Designing a Minibinder Against a Bacterial Cytochrome c

The target was cytochrome c from a Gammaproteobacteria bacterium.

Target sequence: MRFTFSPCRRTEPLRFALATTCWAALEAASAAAAAGLGDGLYSSEQAARGAEAYRATCSSCHALDLRGNSNSPGLRGIGFLFVWEGRSLGEFYTQMRTTMPQESPGSLTEGQYLDILAYILEQNEYPAGDADLANASGELDTVVISTP

Starting binder sequence: SKLHKKIVRKILERIRKEHYIVYIALKREYEALQAKVDSATGKKNKKKLEKELDKLKKKIFKIAIKLQDTEDKIKALEQ

Co-folded model of the target and the binder:
């Protein structure tokens, strides 16, 4: 008794040919999914806007130099990686957007949260690129937080 | 002087190693306590364990700040 869920024996050569055809499509999709923290995901201009928003809204709890305090996690270096290494940037963004500022969760605009995220990335020494950080399609969910 | 910077760097590197040992031990303790919180039964018992977890988290935040301060000082010597 032989099970083939494919309509013909060309399935295995078709899987190879489908892989070639899908390779062209997967190549485009893989290029889109290849973005990482080392690829320049934010612009320096965005990070500069984020610095002002961070100072105004975040620094009283997380410190001006992002090191945190005994009640608030660090947003730079070891304190940041303790919590976030191996998790997605989208998880970090979502938690920040929905829980911060602690007194007024979600009170900033989506653009302001993205600007603050860019600033945090800059302060962790991830490289800047040519375009602003965006999350219109949930693209941050595919970005893994790794040591810079 | 170059000799002074070399001595100071070695002192800072020793301090970083000592703090890192403490940090790793606390991180292991945190993970074990987190597992106890996750498996806890009873509202009162869970709240007690969560208070202990919070105390441990604060210790970890303090040592992480010391590690970061030490790392920043080492980096400044390279400038």
């Amino acid at each position: 008794m032989r099970f083939t869920f494919s309509p013909c024996r060309r399935t295995e050569p078709l899987r190879f040919a489908l892989a070639t055809t899908c390779w062209a499509a997967l190549e485009a999709a893989s290029a889109a999914a290849a973005a990482g923290l080392g690829d320049g995901l934010y612009s320096s201009e965005q990070a500069a806007r984020g610095a002002e928003a961070y100072r105004a809204t975040c620094s009283s709890c997380h410190a001006l130099d992002l090191r945190g305090n005994s009640n608030s996690p660090g947003l730079r270096g070891i304190g940041f990686l303790f919590v976030w290494e191996g998790r997605s940037l989208g998880e970090f963004y979502t938690q920040m957007r929905t829980t911060m500022p602690q007194e007024s969760p979600g009170s900033l605009t989506e653009g302001q949260y993205l600007d603050i995220l860019a600033y945090i990335l800059e302060q962790n020494e991830y490289p800047a690129g040519d375009a602003d950080l965006a999350n219109a399609s949930g693209e941050l969910d595919t970005v893994v937080i790794s040591t810079p | 002087s170059k000799l002074h910077k070399k001595i100071v760097r070695k002192i800072l590197e020793r301090i970083r190693k000592e703090h890192y040992i403490v940090y790793i031990a606390l991180k292991r303790e945190y993970e074990a306590l987190q597992a106890k919180v996750d498996s806890a039964t009873g509202k009162k018992n869970k709240k007690k364990l969560e208070k202990e977890l919070d105390k441990l988290k604060k210790k970890i935040f303090k040592i992480a700040i010391k590690l970061q301060d030490t790392e920043d000082k080492i980096k400044a010597l390279e400038q």

All structures and changes in binding described here were predicted by computer, not measured in a laboratory.

Round 1. The swap K75R replaced Lys75, in the binder's second helix, which formed a salt bridge with target Glu125. Relative to the starting design, it seemed to leave predicted complex formation unaffected. Arginine made the same bridge, suggesting that either positive side chain would serve. The starting design remained the current lead.

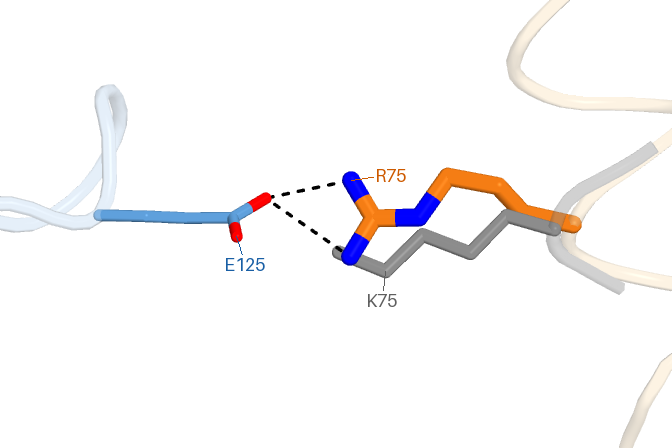
K75R beside target Glu125, with the old side chain in gray, the new one in orange and the target in blue. These views use one predicted model apiece and draw its polar contacts as dashes; the text counts only contacts that most of the models share.

Round 2. T70V replaced Thr70, a second-helix residue with no steady target contact. Per the model, it probably left recognition of the target intact. Valine made no steady contact either, and although binder Gln68 stopped packing against target Arg76, that loss apparently mattered little. The lead was unchanged.

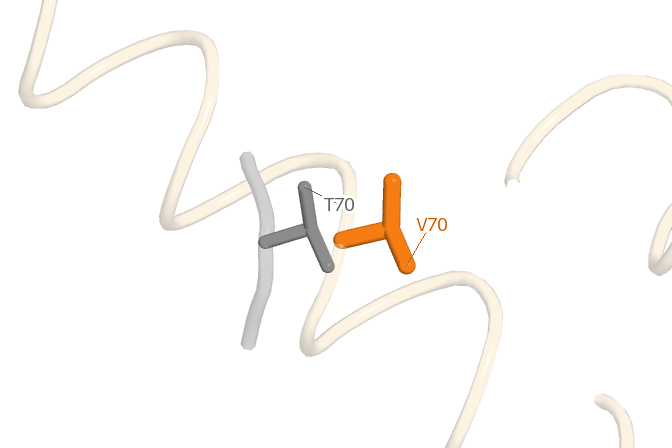
T70V, with no target residue near enough to draw.

Round 3. K27M replaced Lys27, in the first helix, which packed against target Phe82. Once it was introduced, the predicted interaction weakened. The model could not place the variant with confidence, and lysine stayed. Methionine offers a similar greasy chain without the charged amine, so packing alone may not have been enough here.

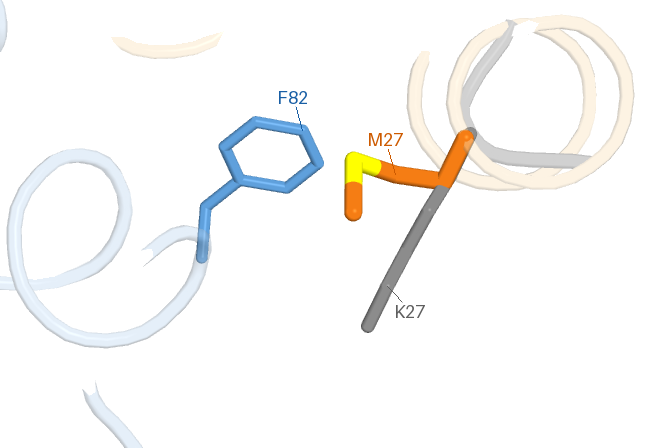
K27M near target Phe82, with the variant laid onto the lead's pose.

Round 4. Y23H, in the first helix, came with A64E, L67Q and Q68W in the second. Binder Tyr23 had packed against target Ile78 and Phe82, Ala64 had grazed Ile78 and Gly79, and Leu67 had rested on Ile78. Binder Gln68 had packed against Arg76 and hydrogen-bonded to the Ile78 backbone. In the prediction, the set neither helped nor hurt binding. In a shifted pose, His23 packed only on Phe82, Glu64 grazed Gly79, and Gln67 still met Ile78. Trp68 lost the hydrogen bond but spread across target Arg67, Arg76, Gly77 and Ile78, while binder Asp72 gained a salt bridge to Arg67. Gains and losses may have cancelled, and none of the swaps was kept.

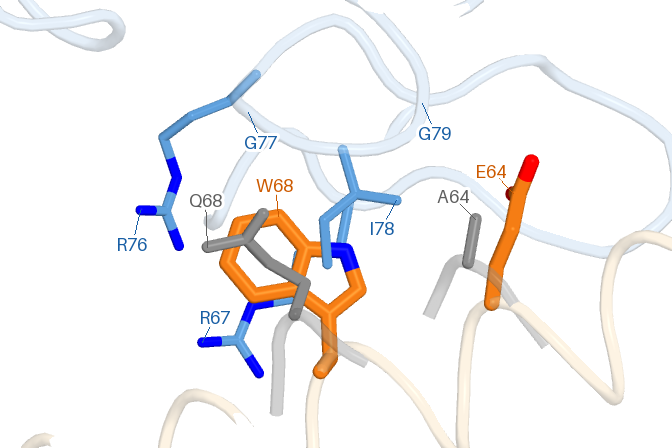
Q68W and A64E with target Arg67, Arg76, Gly77, Ile78 and Gly79.

Round 5. K17A shortened Lys17, a first-helix residue without steady contact with the target. The variant was predicted to perform on par with the current lead. Alanine was likewise uninvolved in the interface and was not adopted.

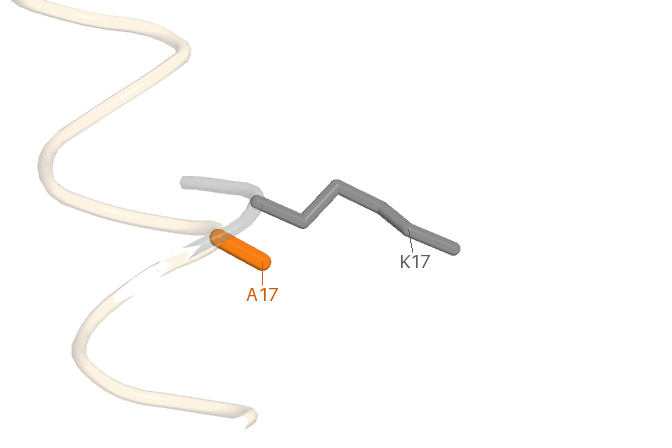
K17A, with no target residue within drawing range.

Round 6. F61D replaced Phe61, in the second helix, whose ring lay against the target loop from Ser70 to Pro73. Relative to the current lead, the swap seemed to disfavor complex formation in the model. No reliable pose emerged, and phenylalanine was retained. A short, charged aspartate probably could not replace the broad surface that the ring offered this loop.

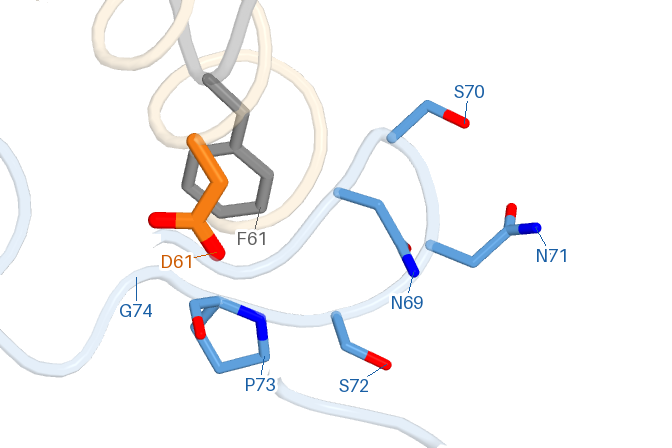
F61D and the target loop from Asn69 to Gly74.

Round 7. Y23L, K27E, F61Y and Q68F altered both helices. Binder Tyr23 had touched target Ile78 and Phe82, Lys27 had touched Phe82, Phe61 had covered Ser70 to Pro73, and Gln68 had engaged Arg76 and the Ile78 backbone. Per the model, the combination probably impaired recognition. The variant's placement was uncertain, and it was dropped. With several contact residues changed together, no single swap could be blamed.

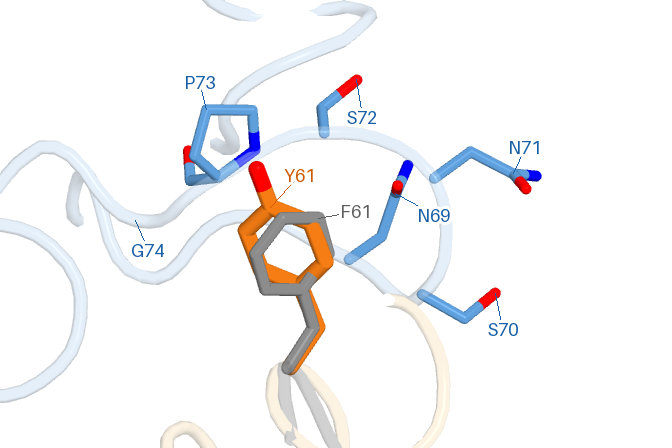
F61Y near target Asn69 to Gly74, with the variant superposed on the lead's pose.

Round 8. R14K, in the first helix, accompanied K57N, I60S and E71I in the second. Of the old residues, only Ile60 had a steady contact, packing against target Phe82. Once these swaps were introduced, the predicted interaction strengthened, and the variant became the current lead. Lys14 and Asn57 made no steady contact, Ser60 still met Phe82, and Ile71 now packed against target Ile78. The pose shifted, letting binder Leu26 reach Phe82 and Tyr23 hydrogen-bond to the Ile78 backbone. A smaller residue at 60 and a nonpolar one at 71 may have improved the fit around this hydrophobic patch, though neither was tested separately.

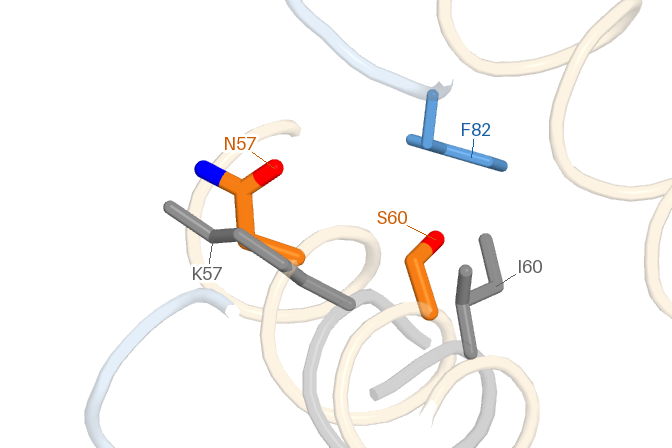
I60S and K57N with target Phe82.

Round 9. L67Y replaced the second-helix Leu67, which packed against target Ile78. The swap hurt predicted binding. The model found no dependable pose, and leucine stayed. The larger, rigid ring may have been hard to accommodate beside Ile78.

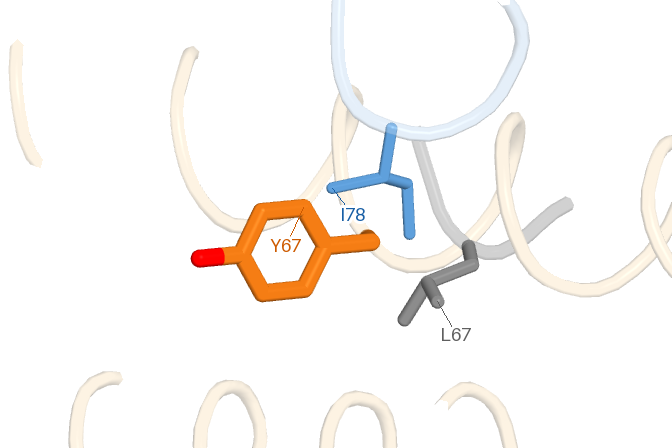
L67Y next to target Ile78.

Round 10. A64L enlarged Ala64, in the second helix, which only brushed target Gly79. The variant was predicted to perform better than the current lead, and it took over that role. Leucine packed against both target Ile78 and Phe82, probably filling space that alanine had left empty. The pose shifted again: binder Phe61 traded target Asn71 and Ser72 for Gly68 and Asn69, and binder Tyr23 lost its hydrogen bond to Ile78. The added hydrophobic packing appeared to outweigh those losses.

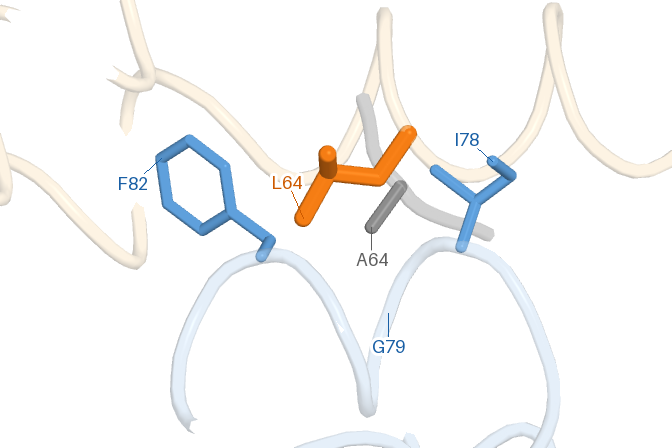
A64L among target Ile78, Gly79 and Phe82.

Round 11. I65V trimmed the second-helix Ile65, which made only glancing contact with target Arg67. Relative to the current lead, it seemed to make no difference to modelled complex formation. Valine touched Arg67 just as lightly, so the missing carbon had presumably contributed little. Isoleucine remained.

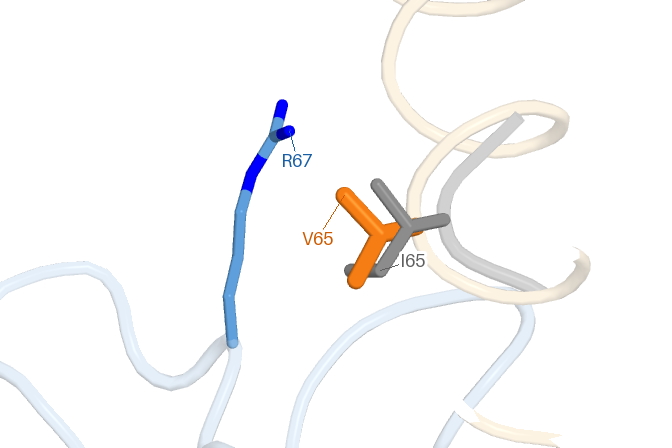
I65V beside target Arg67.

Round 12. S60V replaced Ser60, in the second helix, which lay against target Phe82. Per the model, it probably impaired recognition, and serine was kept. Valine still packed on Phe82, but the pose moved. Despite some new packing elsewhere, binder Leu26 lost Phe82 and binder Lys27 lost a hydrogen bond to that residue's backbone. A branched side chain here may have kept the first helix from settling against the target, consistent with the earlier gain when isoleucine was among the residues replaced.

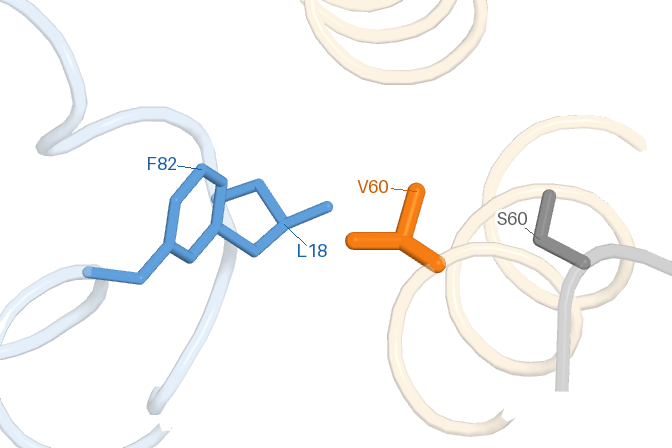
S60V with target Leu18 and Phe82, the earlier binder laid onto the variant's pose.

Round 13. D54K reversed the charge of Asp54, a second-helix residue lacking steady target contact. With this swap in place, the computed interaction strengthened, and the variant became the current lead. Lysine made no steady contact either, so the contacts did not explain the gain.

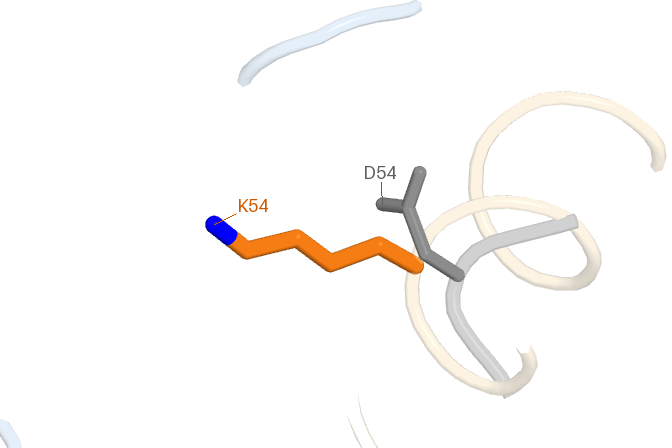
D54K, with no target residue close enough to show.

Round 14. L26Y and K27I, in the first helix, were combined with S60A and L67R in the second. Binder Leu26, Lys27 and Ser60 had all packed against target Phe82, with Lys27 also hydrogen-bonding to the backbone of Leu81 and Phe82. Binder Leu67 had packed against Ile78. The set hurt predicted binding severely. It yielded no trustworthy pose and was discarded. Isoleucine could not make lysine's side-chain hydrogen bonds, and arginine brought charge to a hydrophobic contact, but their shares of the loss were unknown.

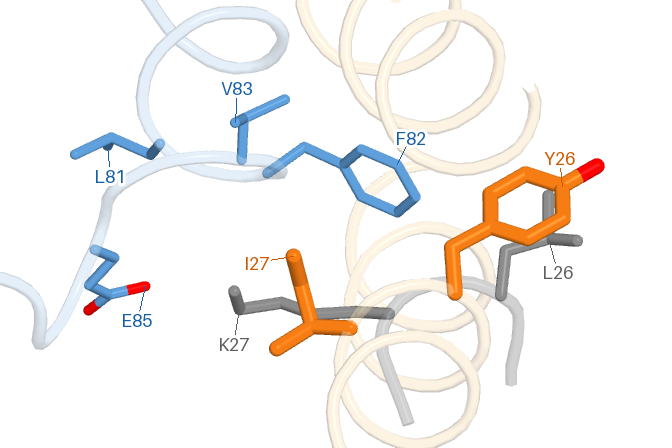
K27I and L26Y near target Leu81, Phe82, Val83 and Glu85, with the variant placed in the lead's pose.

Round 15. L67A shortened the second-helix Leu67, still packed against target Ile78. The variant was predicted to perform worse than the current lead and was set aside. Alanine scarcely reached Ile78. Since tyrosine had also fared poorly, while glutamine had been tolerated within a group of swaps, the position appeared to suit a medium-sized side chain.

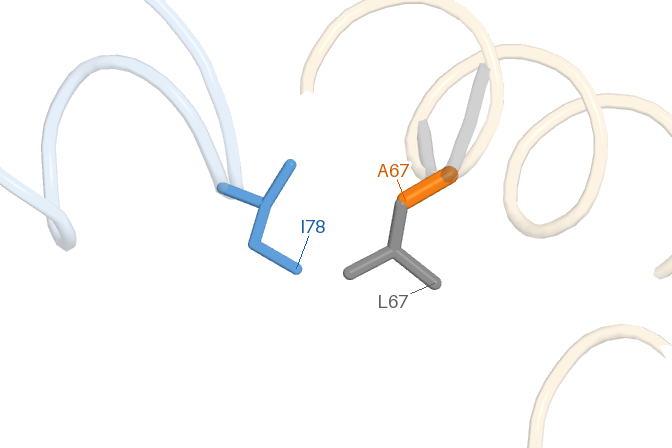
L67A facing target Ile78.

Round 16. E31D, in the first helix, came with L56Y, I63F and I65S in the second. Binder Ile65 had packed against target Arg67, while the other three had no steady contact. Relative to the current lead, the set seemed to favor predicted complex formation, and it was carried forward. Tyr56 packed against target Phe82, Asp31 grazed it, and Phe63 made no steady contact. Ser65 hydrogen-bonded to Arg67 through both its backbone and its side chain. Elsewhere on the binder, Tyr23 and Lys27 gained hydrogen bonds to the backbone of target Phe82 and Glu85, respectively, and Gln68 packed against Arg67. A polar partner for the arginine and another ring against Phe82 were plausible contributors, but their effects could not be separated.

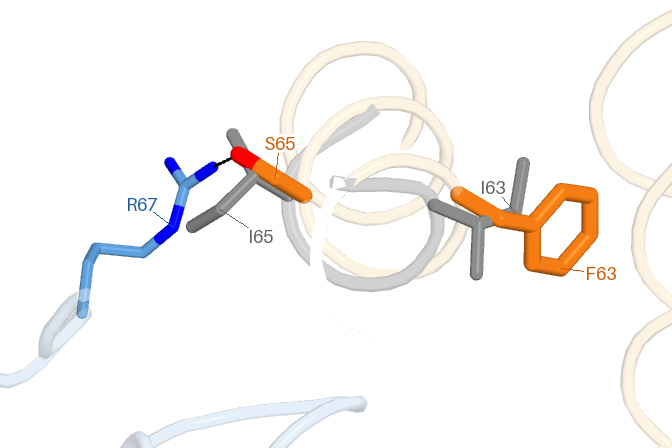
I65S and I63F with target Arg67.

Round 17. S39A replaced Ser39, in the first helix, which had no steady contact with the target. Per the model, recognition probably remained intact. Alanine also stayed clear of the interface, and the lead did not change.

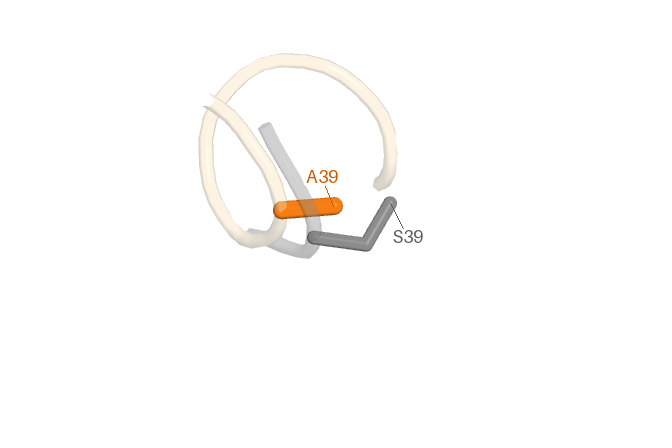
S39A, with no target residue near enough to appear.

Round 18. K27E reversed the charge of the first-helix Lys27, which packed against target Phe82 and hydrogen-bonded to the backbone of Leu81, Phe82 and Glu85. Once it was introduced, the predicted interaction weakened sharply, and the swap was rejected. The binder took a different pose, with Glu27 packing against target Arg9 and forming a salt bridge with it. Lysine's amine can donate hydrogen bonds to backbone carbonyls, whereas glutamate would repel them. Loss of that donor could also account for the result with methionine.

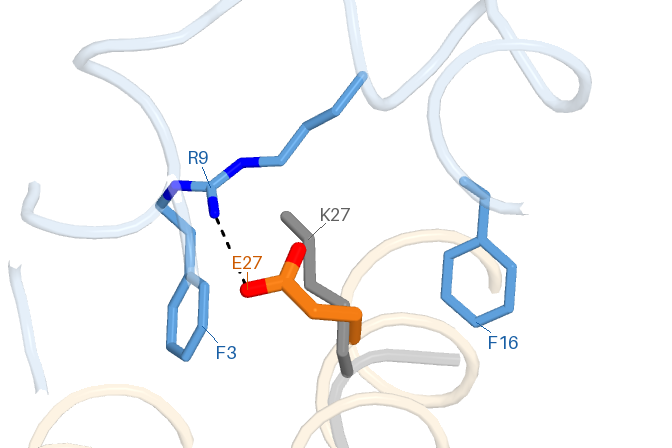
K27E with target Phe3, Arg9 and Phe16, the earlier binder laid onto the variant's pose.

The best design was the one from round 16. It carried R14K, E31D, D54K, L56Y, K57N, I60S, I63F, A64L, I65S and E71I, had a confidently modelled interface, and was predicted to bind far better than the starting design.

Final binder sequence: SKLHKKIVRKILEKIRKEHYIVYIALKREYDALQAKVDSATGKKNKKKLEKELKKYNKKSFKFLSKLQDTIDKIKALEQ

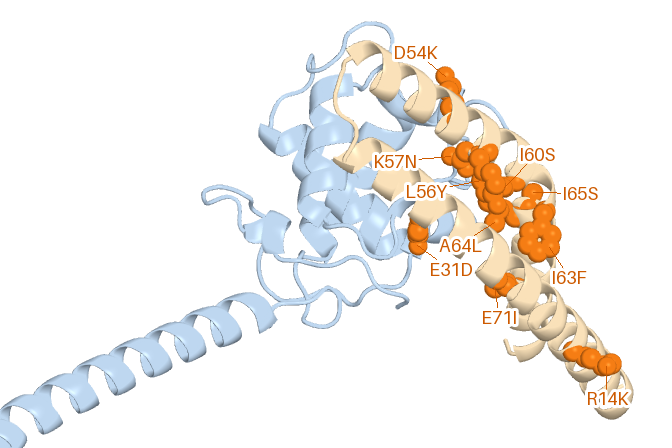
The final complex, with the target in pale blue, the binder in pale orange and the side chains that differ from the start as orange spheres.

The predictions favored a binder that enclosed the target's helical Ile78 and Phe82 in hydrophobic side chains. Binder Tyr23 and Leu64 touched both, Leu67 and Ile71 covered Ile78, and Leu26, Tyr30 and Tyr56 gathered around Phe82. Size mattered, with leucine preferred to alanine at 64, leucine to alanine or tyrosine at 67, and serine to valine at 60. Lysine was favored at binder position 27, where it bonded to the target backbone, and phenylalanine at 61, against the target loop from Gly68 to Ser70.

Around this core, the modelled interface relied on polar partners. Binder Ser65, Asp69 and Asp72 met target Arg67, and Asp72 also paired with Arg76. Binder Gln68 bonded to the Ile78 backbone, Gln34 to Arg87 and Lys58 to Asn71, while a positive residue at 75 paired with target Glu125. The predictions argued against removing or reversing the charge at binder position 27, putting aspartate at 61, crowding position 60, or making position 67 much larger or smaller.